# Designing a minibinder against a bacterial Bro-N domain-containing protein

Our target was a bacterial Bro-N domain-containing protein.

Target sequence: MRRTLHNSEWWFAIVDIVAVLTDSIDPAGYVKDIRRRDAELSKGWGQIATPLWIETPGGKQKANCANTEGIFRIIQSIPSPKAEPFKRWLARVGYEWLQEIEDPELATKRTRALYKAKGYSNNWIEKRMRQEILITLRTKESRPCNLSSRP

Starting binder: SEERERKLRQFVLAVKLSIEIFIAIIEAATEEELERRYDKLLARTLKQFDDPEEAEEFKRRFGKSYRRNYKELRKVFRESSESSRERRRRQ

Every complex here was modeled, so the structures and binding outcomes are predictions, not measurements.

## 1. I23V and E72A

We began with I23V and E72A, and computed binding went down. The binder shifted, though V23 still touched target M1 and F12. A72 gave up both contact with target P85 and a salt bridge to R88, probably the costlier change.

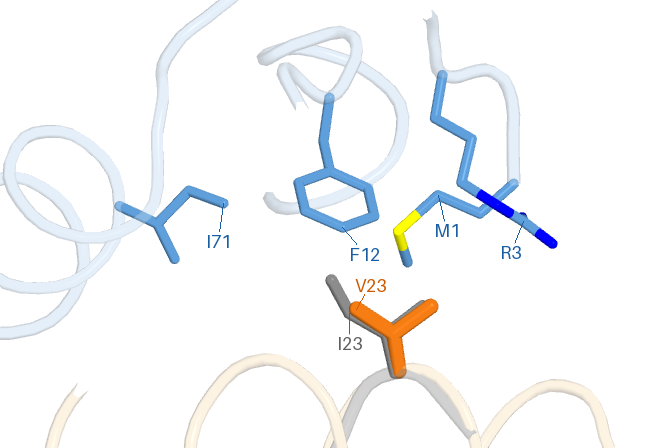
I23V near target M1, R3 and F12, with the old side chain gray, the new one orange and target residues blue. Throughout, dashed lines are the polar contacts of just the one model drawn; the text goes by what most predictions agree on, which may be fewer bonds.

## 2. S1D and E27G

S1D with E27G was predicted to be neutral, so we kept the parent sequence. Position 1 only grazed the target either way. Glycine lost E27's salt bridge to target R3 and its hydrogen bond to the M1 backbone. The binder moved, however, and new contacts, including V15 with target L90, may have compensated.

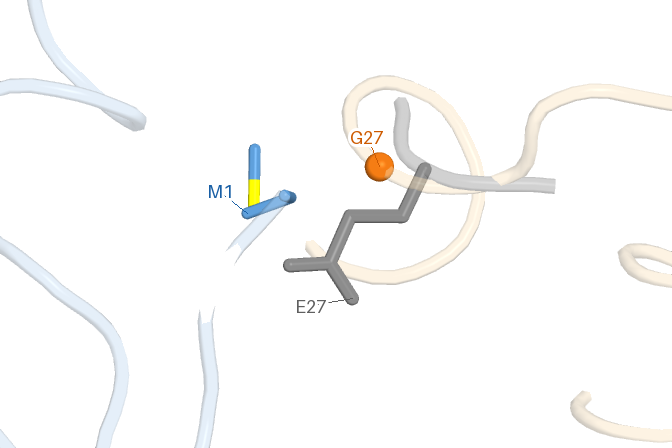
E27G beside target M1, with the old binder overlaid on the new pose.

## 3. N69W and L73W

The N69W, L73W variant was far less likely to bind, by the model. Both tryptophans reached target P85 and F86, but N69's hydrogen bond to target R92 vanished. The pose shifted, and binder I19 left target T68 and I71. Two large rings were perhaps too much for this surface.

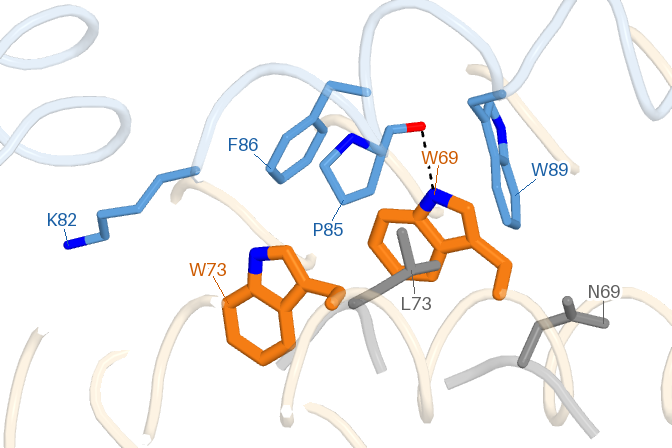
N69W and L73W near target P85, F86 and W89, with the old binder overlaid on the new pose.

## 4. S18A and I26T

S18A with I26T came out ahead in the prediction and became the parent sequence. The partners stayed the same: target W89 for position 18, and V20 for position 26. Alanine favors helices and may suit a tryptophan face better than serine's hydroxyl does, but we could not separate the edits.

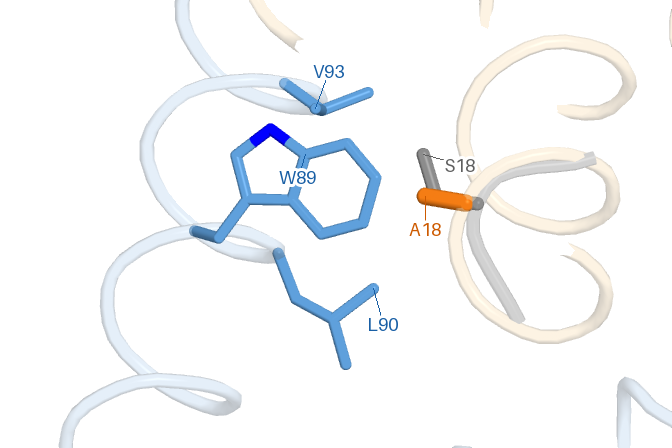
S18A beside target W89, L90 and V93.

## 5. R4W and D51W

Next came R4W and D51W, and computed binding fell sharply. W4 leaned on target I101, which arginine had only brushed, and W51 met target L114. These greasy contacts apparently could not repay the loss of D51's salt bridge to target K118.

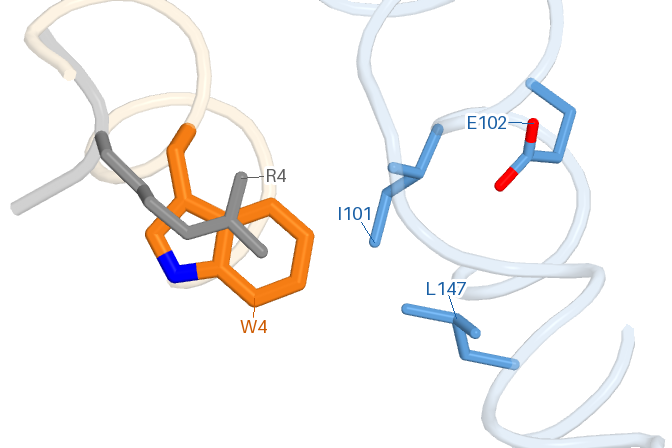
R4W near target I101, E102 and L147.

## 6. E27R, R37L and E53N

Together, E27R, R37L and E53N were predicted to be strongly deleterious. L37 no longer placed a positive charge near target R3, but R27 now did, replacing a salt bridge. N53 lost only faint contacts. Since glycine had been tolerated at 27, repulsion seemed a likelier explanation than the missing bridge alone.

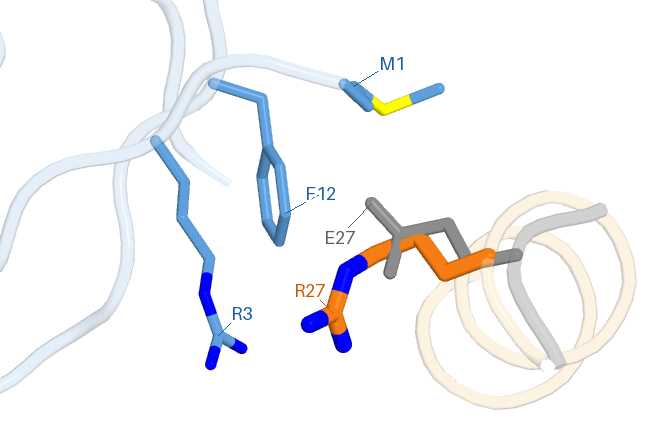
E27R near target M1, R3 and F12, with the old binder overlaid on the new pose.

## 7. K7M and K16Q

K7M with K16Q was expected to reduce affinity greatly. Methionine kept lysine's contact with target I101 but could not pair with the charge of E100, while Q16 drew back from target T68. Either loss may have mattered.

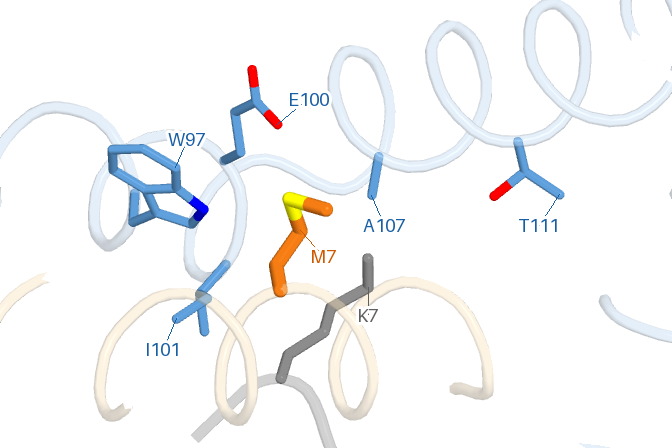
K7M near target W97, E100 and I101.

## 8. I23K, L73Y and F77Y

Combining I23K, L73Y and F77Y left us far behind in the prediction. The model could not place this variant reliably, so we had no new contacts to read. The original residues had all met hydrophobic surface: I23 at target M1 and F12, and L73 and F77 around target F86. A charge or extra bulk might have disturbed that fit.

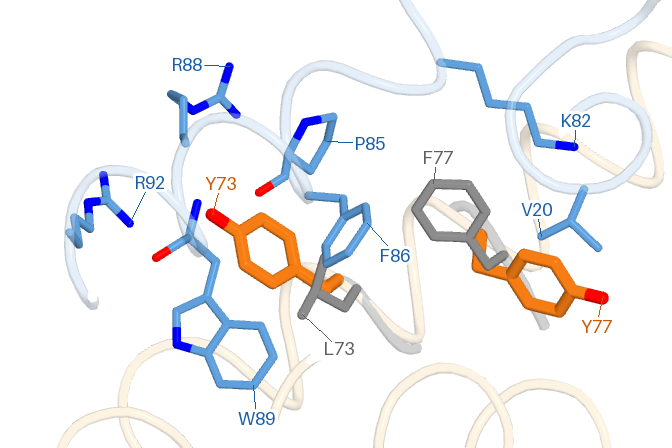
L73Y and F77Y near target K82, P85 and F86, with the variant overlaid on the earlier pose.

## 9. I19K, E72I and F77R

With I19K, E72I and F77R, computed binding dropped steeply. K19 hydrogen-bonded to target T68 but brought a charge among I71, F72 and F86, where burial was probably costly. I72 lost the salt bridge to target R88, and R77 abandoned phenylalanine's contacts with target L21, K82 and F86.

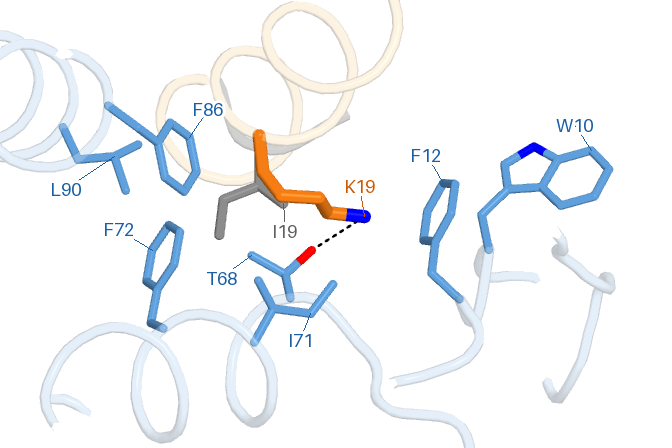
I19K among target T68, I71, F72 and F86.

## 10. R4K, R44K and D51S

Even the milder substitutions R4K, R44K and D51S were predicted to be deleterious. K4 rested against target I101, and K44 lost a marginal contact with target W10. S51 removed the salt bridge to target K118. As in variant 5, that loss was a suspect, though position 4 had changed both times.

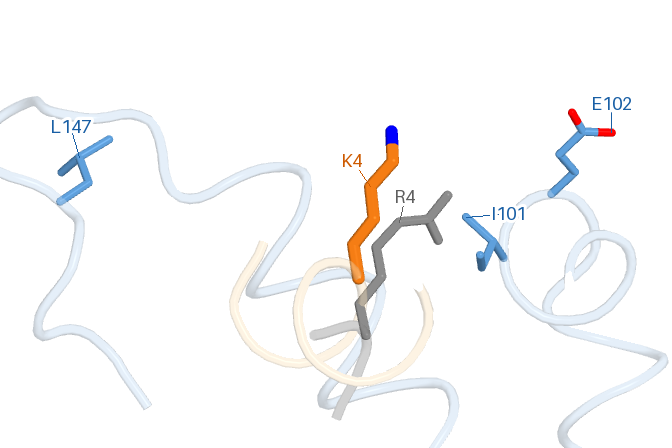
R4K near target I101, E102 and L147.

## 11. R60D, Y66I and E72W

R60D, Y66I and E72W made binding much less likely, by the model. D60 relieved a like-charge encounter with target R110, and I66 still touched target W89. W72 lay against target P85 and R88, but without a salt bridge, and the binder shifted. Every replacement of E72 had now accompanied a predicted loss, suggesting that its charge mattered.

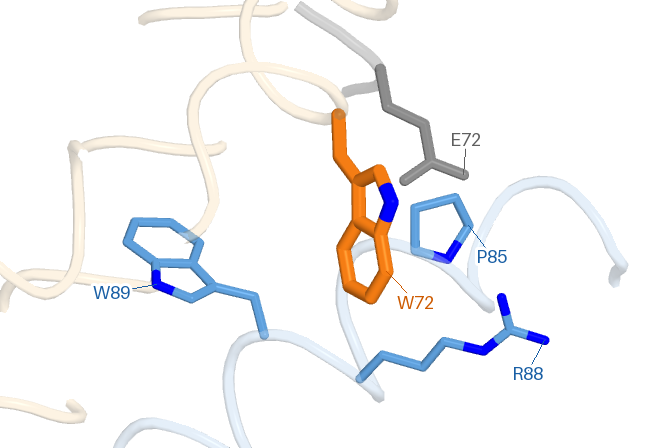
E72W beside target P85, R88 and W89.

## 12. D39E, F77Y and R78G

D39E, F77Y and R78G were expected to enhance affinity, and we carried all three forward. Positions 39 and 78 had no lasting target contact before or after. Y77 kept phenylalanine's partners, added target P85, and hydrogen-bonded to the backbone of K82 and F86. That made tyrosine the likeliest contributor, and suggested that variant 8 had suffered from its companion edits.

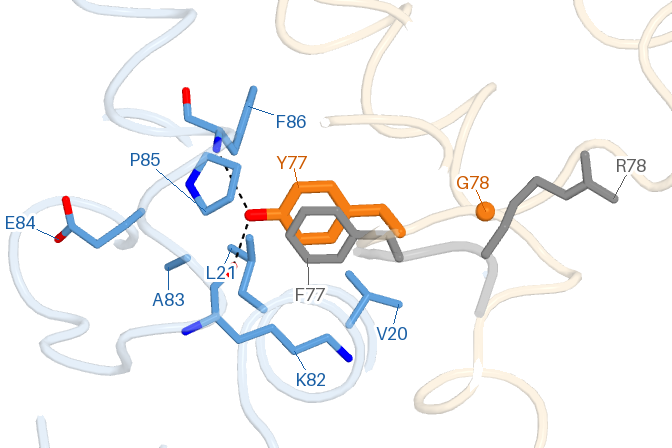
F77Y and R78G near target L21, K82, P85 and F86.

## 13. Q10M and F58R

The pair Q10M and F58R came out behind in the prediction. Position 10 still only skimmed target W97. R58 stayed against W97 and gained a salt bridge to target E100, but approached the positive R110. Meanwhile binder L8 and F11 lost hold of target I101 and W97, respectively. An aromatic ring at 58 may have supported this patch better.

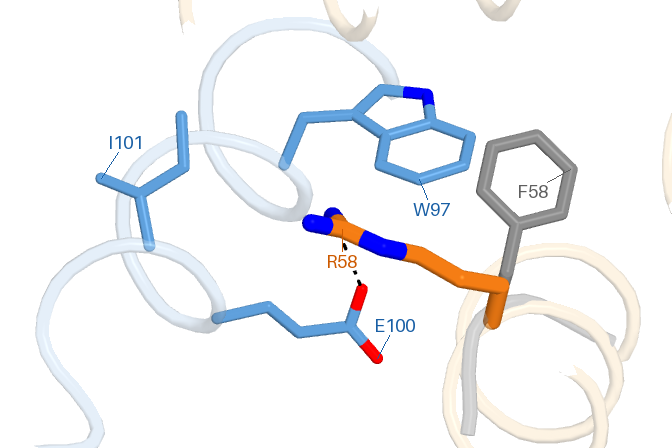
F58R near target W97, E100 and I101, with the old binder overlaid on the new pose.

## 14. F11L and E57R

With F11L and E57R, computed binding went up, giving us a new parent sequence. Leucine retained target G94 and W97 and also reached L98. Where E57 had made no stable contact, arginine formed a salt bridge with target E100. Better fit and complementary charge could both have helped.

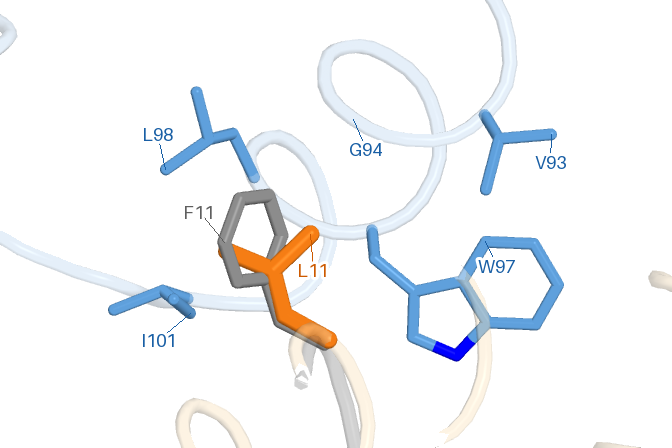
F11L beside target G94, W97 and L98.

## 15. L8M, K16I and R57N

L8M, K16I and R57N were expected to reduce affinity. M8 preserved the contact with target I101, and I16 sat more firmly against target T68. N57, however, lost the salt bridge to target E100, which supported the value of arginine there without proving it.

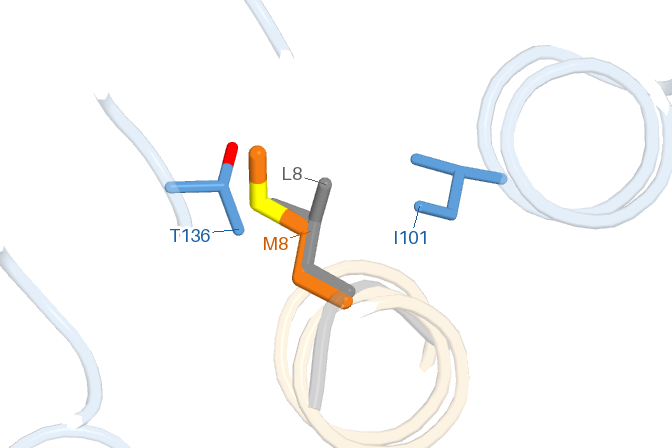
L8M near target I101 and T136, with the old binder overlaid on the new pose.

## 16. A14S, S65P and Y77H

The variant with A14S, S65P and Y77H fell far behind in the prediction, and its position on the target was uncertain. A14 had touched target W97, S65 had hydrogen-bonded to target W89, and Y77 had bonded to the backbone around K82. Proline could have distorted the binder's third helix, and histidine may have lacked tyrosine's reach.

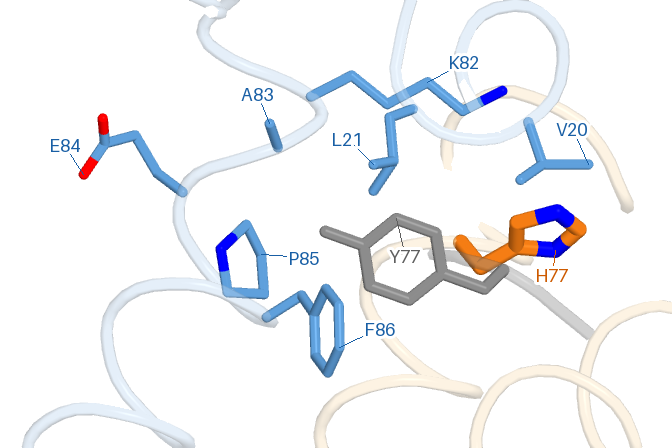
Y77H near target K82, A83 and F86, with the variant overlaid on the earlier pose.

## 17. A18S and E27Y

A18S with E27Y was predicted to be highly deleterious. Serine again touched target W89, reversing an edit from variant 4. Y27 spread over target M1, R3 and F12 and hydrogen-bonded to R3, but the salt bridge went. Binder I19 and I23 also lost target I71 and I17, respectively. Either the returning hydroxyl or the bulky ring could have been responsible.

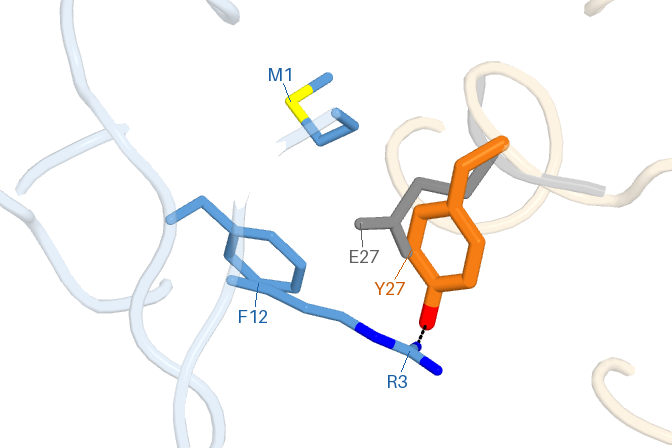
E27Y near target M1, R3 and F12, with the old binder overlaid on the new pose.

## What this target wants

Our best design was variant 14, carrying F11L, S18A, I26T, D39E, E57R, F77Y and R78G. Its interface was modeled with confidence, and it was far more likely to bind than the starting design, by the model.

Final binder: SEERERKLRQLVLAVKLAIEIFIAITEAATEEELERRYEKLLARTLKQFDDPEEAERFKRRFGKSYRRNYKELRKVYGESSESSRERRRRQ

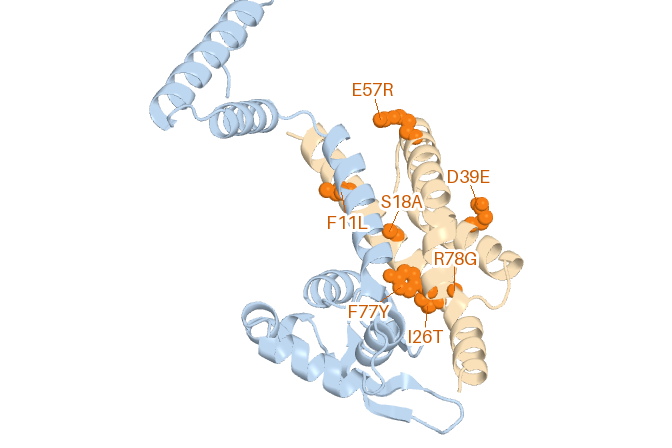
The final complex, with the target pale blue, the binder pale orange and side chains changed from the start as orange spheres.

Because edits came in groups, each single-position lesson is an inference. The predictions favored a hydrophobic core built from the binder's first and third helices. L11, A14, F58 and F62 surrounded target W97, and a small A18 faced target W89. I19 met target I71, F72 and F86, I23 covered target M1 and F12, and L73 lay against target P85 and W89.

Around that core, they favored well-matched polar groups: tyrosine at 77 for the target backbone near K82, asparagine at 69 for target R92, glutamate at 72 for target R88, and positive residues at 7 and 57 for target E100. Aspartate at 51 also seemed worth keeping. At 27, glutamate paired with target R3, though glycine was tolerated.

They disfavored lysine at 19 or 23, arginine at 27, 58 or 77, proline at 65, and bulky aromatics at 27, 69, 72 or 73. Above all, the predictions favored preserving the hydrophobic fit while adding hydrogen bonds and complementary charges at its edges.